Side-chain swaps in a minibinder against a putative Sporocytophaga lipoprotein

Target, a putative lipoprotein from Sporocytophaga: MACSKPEKKELSISDFETKIKSDMDYYSMVETFGKPSKDIGRGIHIYVYELKDSTKMLVGFTDKVLYAKQINRKEEIVKDLLVGN

Starting binder: QSLAEIRKGLRRLSKGRRLASIEVEIEELYHMVKMVKEAKSKKEARKIYGKIVNLAEEVFEELEEEEDEEFRRFVENLVEEFVKEAYEVVSQ

Computed backbone of the complex, before any changes:
């Protein structure tokens, strides 16, 4: 969650498209994108970032980033980053 | 079977719906089976196996509402194979 002063920082899909990498560890991810809103994983981590267009970024993670998927409000995957496809 | 093949099958059989719950859960199960196989101890492997079974049960519950029989069978078979693979590791 971005806690911005003096200006708001909000995450966009473009921030993830340009900056997310499969070799990022947790500290690199947080340095780049901030803390995720929550973790919905049940065996691996699935970090959730809320994007300014009201979609969400789900980042699958173990000790490094496994995938990043943009999810719309209907819980449909609208974009996959970091293709292992 | 590779993750790429699994993704392709899910996307083809879902007919473009791309519902995140099933895809995300199946990918989570895939990685957890790898974690079971790579576990450093039997205790660790059994702990992960328990989580696999719990998630598999949730997927089966979600599939009760799925009307597309071909999609449902594909996902059920995949989940059953994941559980079987993990069980074979922890039962050795």
């Amino acid at each position: 969650m971005a806690c911005s002063k003096p200006e708001k920082k909000e995450l966009s899909i473009s921030d993830f498209e340009t900056k997310i990498k499969s070799d990022m560890d947790y500290y690199s991810m947080v340095e780049t994108f901030g803390k995720p809103s929550k973790d919905i994983g049940r065996g691996i981590h699935i970090y959730v970032y809320e994007l300014k267009d009201s979609t969400k970024m789900l980042v699958g993670f173990t000790d490094k980033v496994l995938y990043a998927k943009q999810i719309n409000r209907k819980e449909e995957i609208v974009k996959d980053l970091l293709v292992g496809n | 079977q590779s993750l790429a093949e699994i993704r392709k099958g899910l996307r083809r059989l879902s007919k473009g719906r791309r519902l995140a719950s099933i895809e995300v859960e199946i990918e989570e199960l895939y990685h957890m089976v790898k974690m079971v196989k790579e576990a450093k101890s039997k205790k660790e492997a059994r702990k992960i196996y328990g989580k696999i079974v719990n998630l598999a049960e949730e997927v089966f519950e979600e599939l009760e509402e799925e009307e597309d029989e071909e999609f449902r069978r594909f996902v059920e078979n995949l989940v059953e194979e994941f559980v079987k693979e993990a069980y074979e590791v922890v039962s050795q």

All structures here, and every call on whether a swap helped, hurt or left binding alone, came from computation rather than measurement.

1. Leu55→Ile, in the binder's third helix, gave a binder predicted to be about as good as the starting design. Leu55 had only grazed target Arg42, while isoleucine rested against it. Small contacts came and went elsewhere, and the starting design remained the running best.

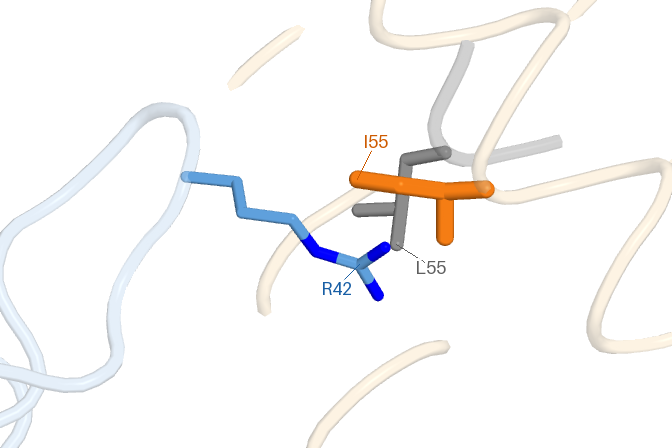
Leu55→Ile beside target Arg42, with the old side chain gray, the new one orange and the target blue. The close-ups each come from a single predicted structure, whose polar contacts are dashed; the description keeps to bonds found in a majority of the models.

2. After Leu19→Tyr + Glu23→Gln, the modelled interface was plausibly far less stable. Loop position 19 stayed marginal, and Gln23 in helix 2 touched target Ile77 as the glutamate had. However, binder Arg18 lost its backbone hydrogen bond to Ile77, suggesting that one or both swaps had shifted the loop.

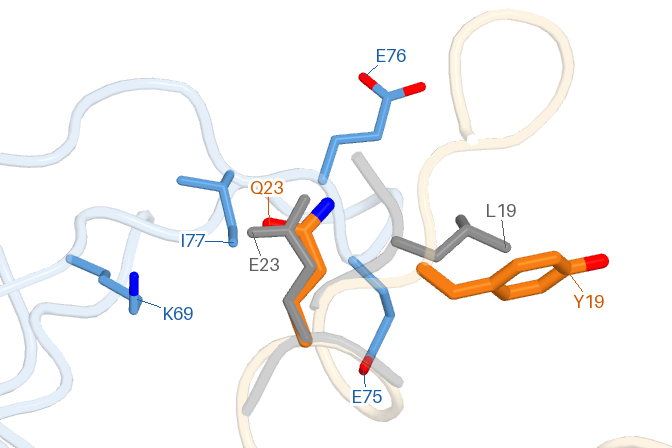
Leu19→Tyr + Glu23→Gln with target Lys69, Glu75, Glu76 and Ile77.

3. With Glu27→Val in helix 2, binding was expected to fall sharply. A salt bridge to target Lys69 gave way to contact with target Tyr67, and neighboring binder Glu28 lost a hydrogen bond to the target backbone. Hydrophobic contact was apparently a poor substitute for the charge pair.

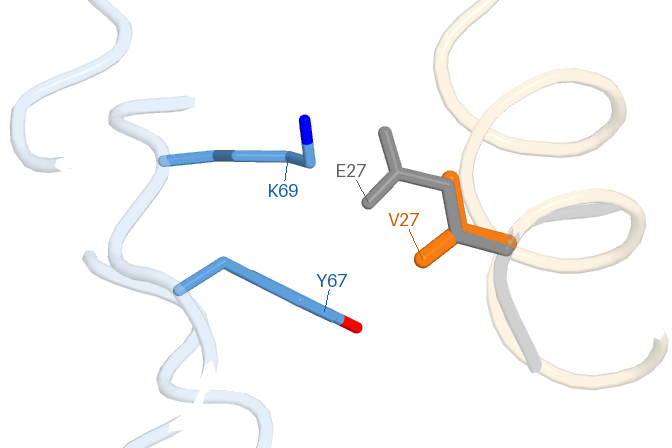
Glu27→Val with target Tyr67 and Lys69.

4. The Ser21→Lys variant, altered early in helix 2, was predicted to bind more avidly than the running best. Serine had made no lasting contact and lysine only brushed target Glu75. Charge attraction may have helped, but the contacts hardly explained the gain. This became the running best.

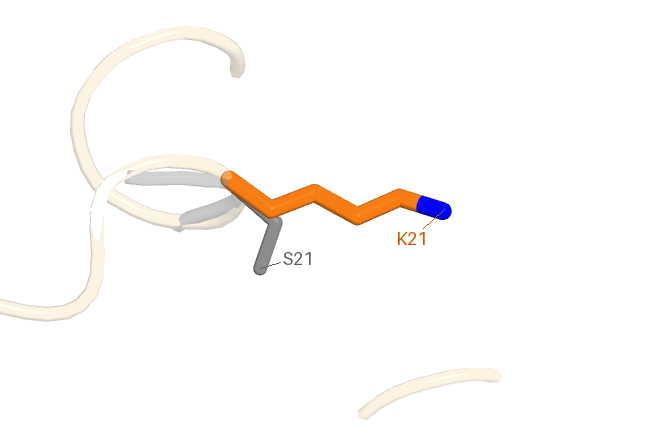
Ser21→Lys, with no target residue close enough to draw.

5. The computed verdict on Ala20→Ile, in helix 2, was probably a much worse binder. Alanine had nestled against target Ile71 and Ile77, with a backbone hydrogen bond to Glu75. Isoleucine also reached target Leu58, but that bond disappeared, as did the one from binder Arg18 to Ile77. The branched side chain likely held the backbones apart.

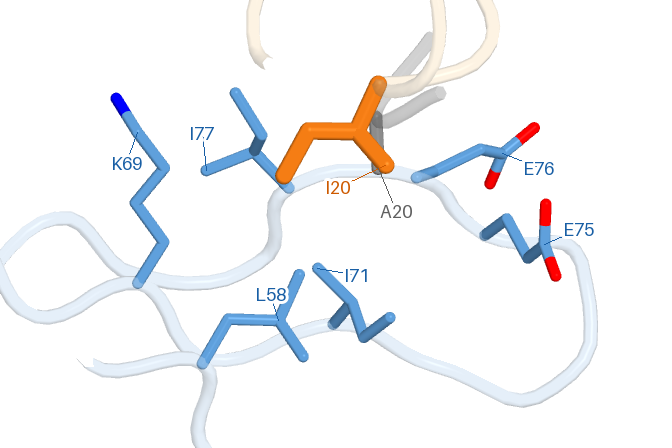
Ala20→Ile among target Leu58, Ile71, Glu75 and Ile77.

6. Arg18→Lys, in the loop, was predicted to be neutral for binding. Lysine gave up the close fit against target Ile77 but kept the backbone hydrogen bond, which needs no particular side chain. Arginine stayed.

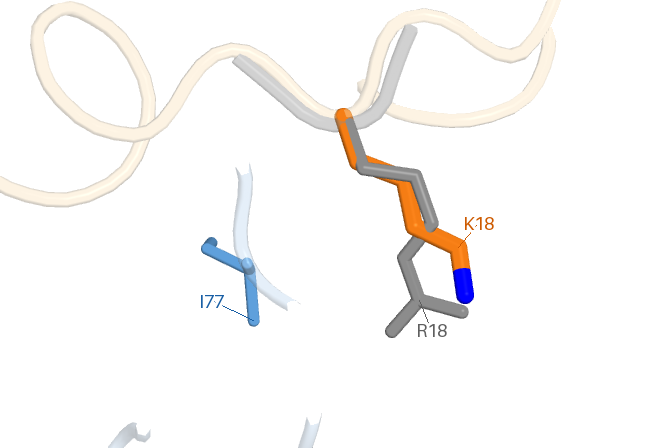
Arg18→Lys beside target Ile77.

7. Versus the running best, Lys8→Arg + His31→Phe was predicted to be an equally good binder. Position 8, in helix 1, stayed clear of the target. In helix 2, His31 had touched target Leu66, and phenylalanine added Ile44 and Tyr67. Despite the broader hydrophobic contact, the pair was not carried forward.

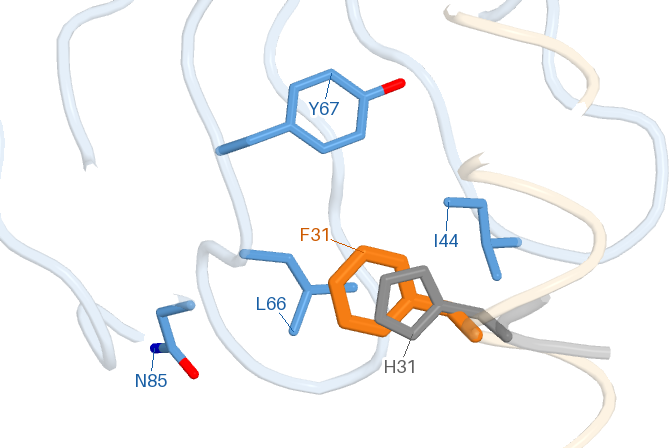
His31→Phe with target Ile44, Leu66 and Tyr67.

8. The modelled interface after Glu5→Ala was plausibly as stable as before. Neither side chain at this helix 1 position engaged the target, and the running best was unchanged.

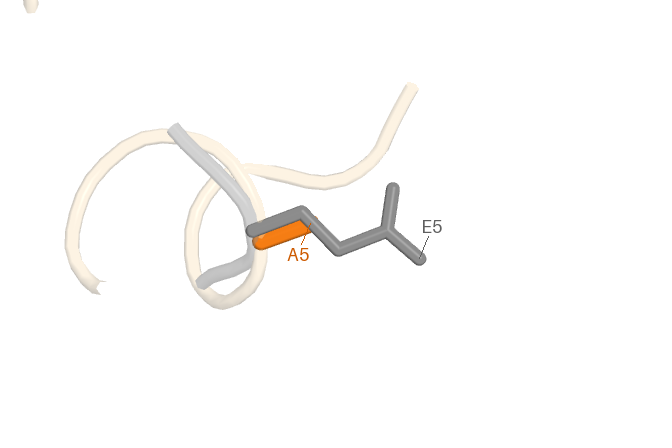
Glu5→Ala, with no target residue near enough to show.

9. With Arg18→Phe, binding was expected to stay level. Phenylalanine lay against target Ile77 but lost the backbone hydrogen bond, the reverse of step 6. In this background, either contact seemed enough. Arginine again stayed.

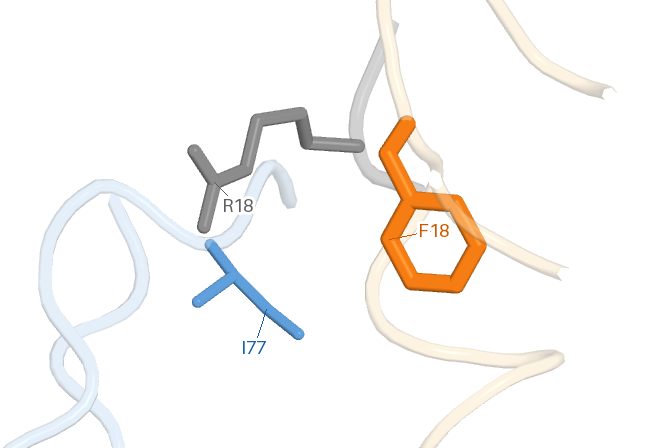
Arg18→Phe beside target Ile77.

10. The Arg11→Tyr + Arg18→Tyr + Lys51→Glu variant was predicted to bind far less avidly. Position 11, in helix 1, lost its salt bridge to target Asp80, and position 18 let go of Ile77 entirely. Position 51, in helix 3, stayed peripheral to target Arg42. Losing two anchors together was a plausible cause, though no swap was isolated.

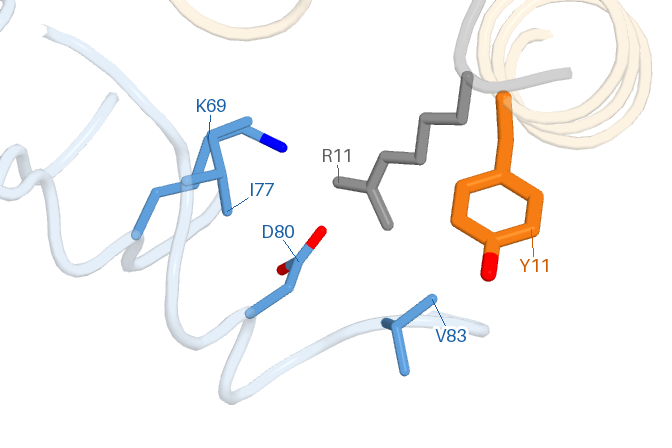
Arg11→Tyr with target Lys69, Ile77 and Asp80.

11. His31→Phe + Glu66→Ile came out of the prediction as probably a better binder. Phe31 added target Ile44 to its contact with Leu66, a good match for an aromatic ring. Binder position 66, in a loop, made no steady contact either way. Meanwhile, binder Arg17 and Arg18 gained salt bridges to target Glu76 and Asp80, while binder Glu23 lost one to Lys69. Since Phe31 had appeared in the neutral pair of step 7, it could not take sole credit. Both swaps joined the running best.

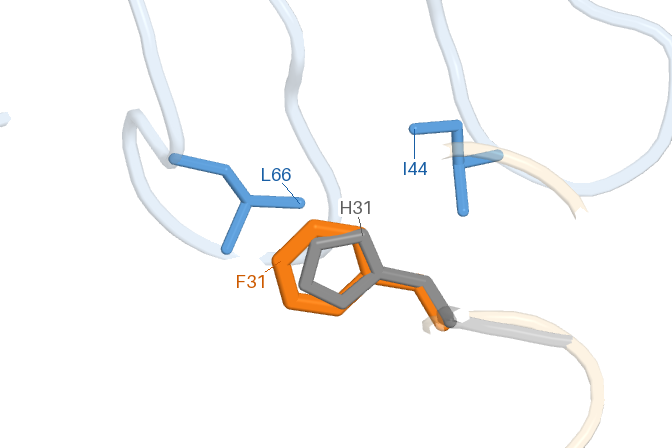
His31→Phe with target Ile44 and Leu66.

12. Arg18→Tyr + Glu28→Ser + Glu58→Asp was predicted to be detrimental to binding. Glu28, in helix 2, had hydrogen-bonded to the backbone of target Arg42, Gly43 and Ile44, while the shorter serine merely touched Ile44. Tyr18 kept its backbone bond but lost the Asp80 salt bridge. In helix 3, binder Asp58 still paired with Arg42, so the first two swaps were the likelier causes.

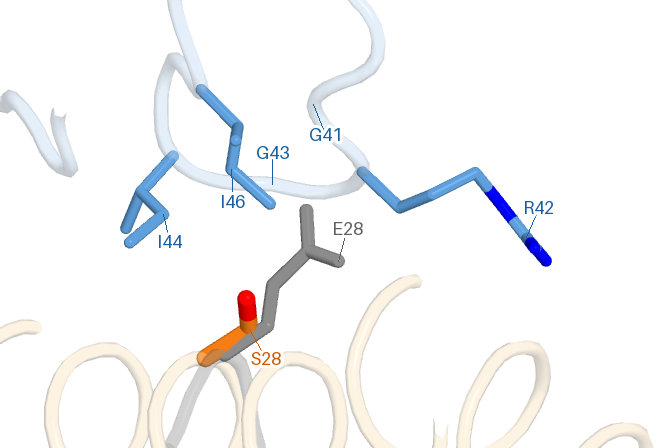
Glu28→Ser with target Gly41, Arg42, Gly43 and Ile44.

13. Versus the running best, Lys34→Gln + Glu57→Arg + Val75→Ala was predicted to be the stronger binder. These positions, in binder helices 2, 3 and 4 respectively, had no steady target contact before or after. Binder Val24 gained contact with target Leu58 and binder Glu27 lost contact with Tyr67, but the gain had no clear explanation. All three were carried forward.

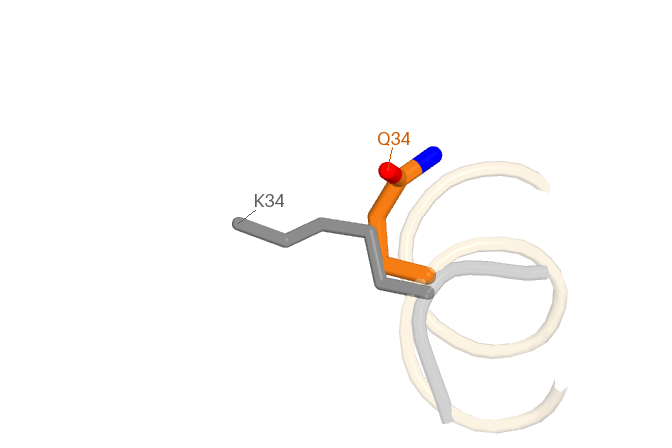
Lys34→Gln, with no target residue within drawing range.

14. After Glu28→Ala + Phe31→Tyr, the interface was predicted to be far less stable. The complex could not be modelled reliably, so the new contacts were unknown. Alanine cannot supply the glutamate's hydrogen bonds to the target's Arg42–Ile44 backbone, and tyrosine would bring a hydroxyl toward hydrophobic Ile44 and Leu66. Either could have contributed.

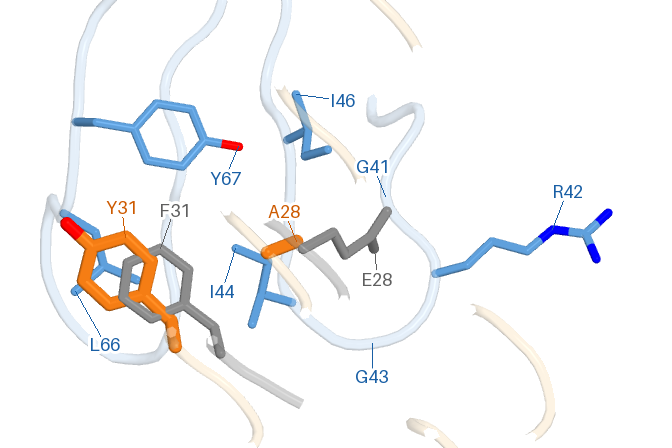
Glu28→Ala + Phe31→Tyr with target Arg42, Gly43, Ile44 and Leu66.

15. With Arg18→Lys + Leu19→Pro in the loop, binding was expected to decrease. Lys18 touched target Ile77 but lost both the backbone hydrogen bond and the Asp80 salt bridge, while position 19 still just skimmed target Glu75. Proline may have distorted the loop. Lysine had been tolerated in step 6, but Arg18 had no salt bridge to lose then.

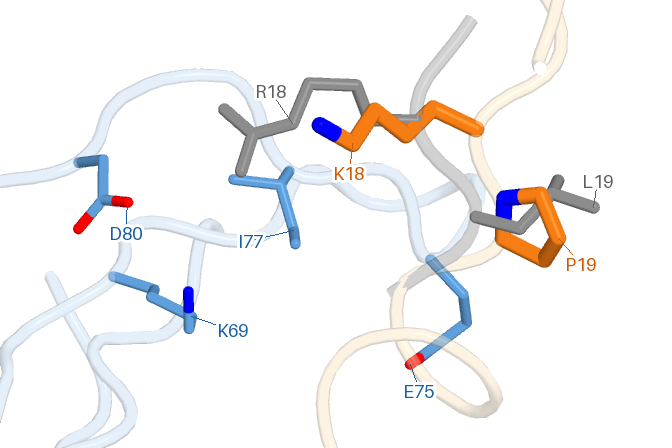
Arg18→Lys + Leu19→Pro with target Lys69, Glu75, Ile77 and Asp80.

16. The Arg7→Ile + Glu27→Gln + Met32→Gln variant was expected to bind far less avidly, and its placement on the target was uncertain. Previously, Arg7 in helix 1 had sat near the like-charged target Lys69, Glu27 had paired with that lysine, and Met32 in helix 2 had leaned on target Gly43. Removing the charge at 27 echoed step 3, although the other swaps could also have mattered.

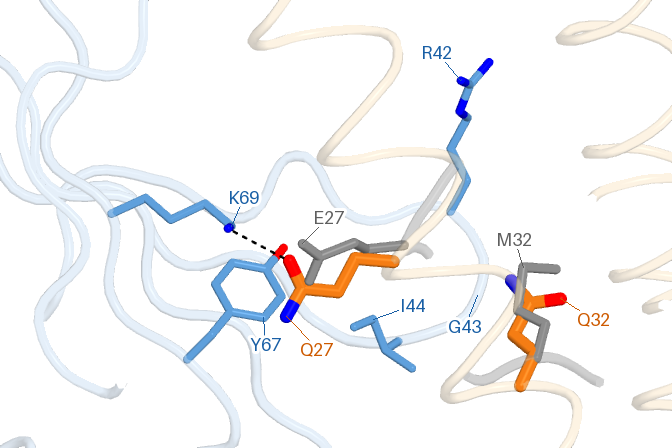
Glu27→Gln + Met32→Gln with target Gly43, Tyr67 and Lys69.

17. The computed call on Leu19→Met + Glu58→Ile was probably a much worse binder. Binder position 58 went from a salt bridge with target Arg42 to a glancing touch. Met19 remained marginal, yet its neighbor Arg18 lost the backbone bond to target Ile77. The damage could have come from either site, and new contacts elsewhere did not offset it.

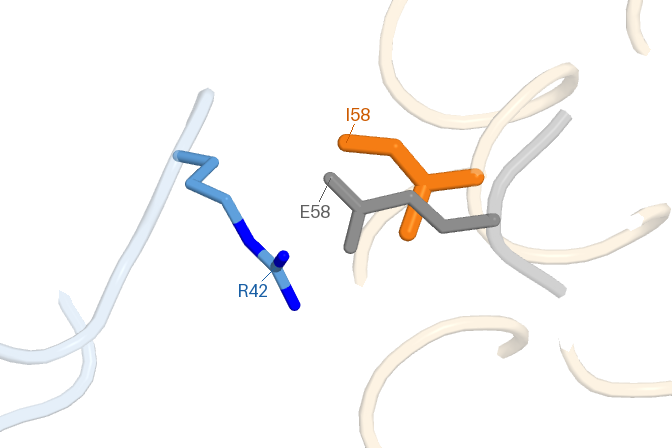
Glu58→Ile beside target Arg42.

18. Glu25→Lys, in helix 2, was predicted to hurt binding. A salt bridge to target Arg42 became two positive charges side by side, the likely reason for the decline.

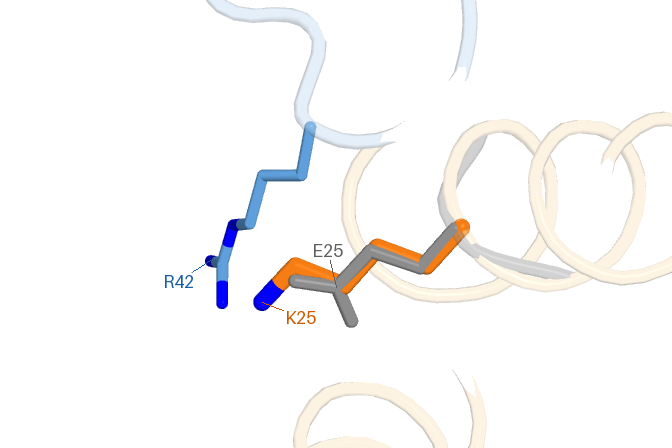
Glu25→Lys beside target Arg42.

The best design overall came from step 13 and carried Ser21→Lys + His31→Phe + Lys34→Gln + Glu57→Arg + Glu66→Ile + Val75→Ala. It was predicted to bind far better than the start, with a confidently modelled interface.

Final binder: QSLAEIRKGLRRLSKGRRLAKIEVEIEELYFMVQMVKEAKSKKEARKIYGKIVNLAREVFEELEEIEDEEFRRFAENLVEEFVKEAYEVVSQ

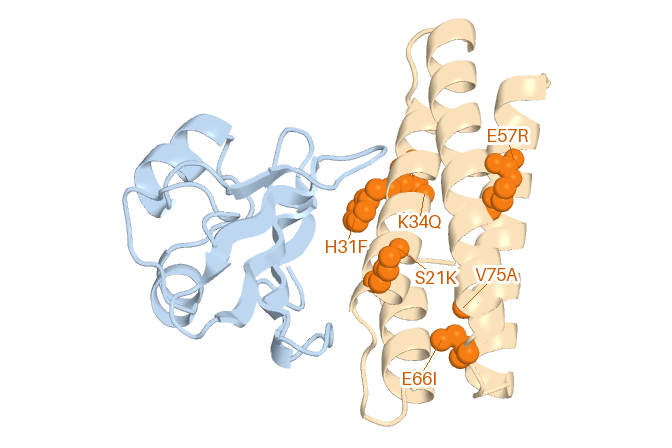
The whole final complex, with the target pale blue, the binder pale orange and side chains that differ from the start as orange spheres.

For this target, the predictions favored an acidic face along binder helix 2: Glu27 for target Lys69, Glu25 for Arg42, and Glu28, long enough to hydrogen-bond to the Arg42–Ile44 backbone. Binder Glu58 gave Arg42 a second partner from helix 3. The evidence for positions 28 and 58 came only from combined swaps.

They also favored a small residue at binder position 20, letting the backbone approach target Glu75, and an undisturbed loop whose residue 18 met Ile77. Binder Arg11 and Arg18 paired with target Asp80, and Arg17 with Glu76, though position 18 showed some tolerance. Hydrophobic side chains completed the modelled interface: binder Phe31 on target Ile44 and Leu66, Val24 on Leu58, and Met32 and Met35 on Gly43. Lys21 helped for unclear reasons.

The predictions argued against bulk at 20, a positive charge at 25, and trading salt bridges for hydrophobic contact. Replacing Leu19 also looked risky, although it was never tested alone.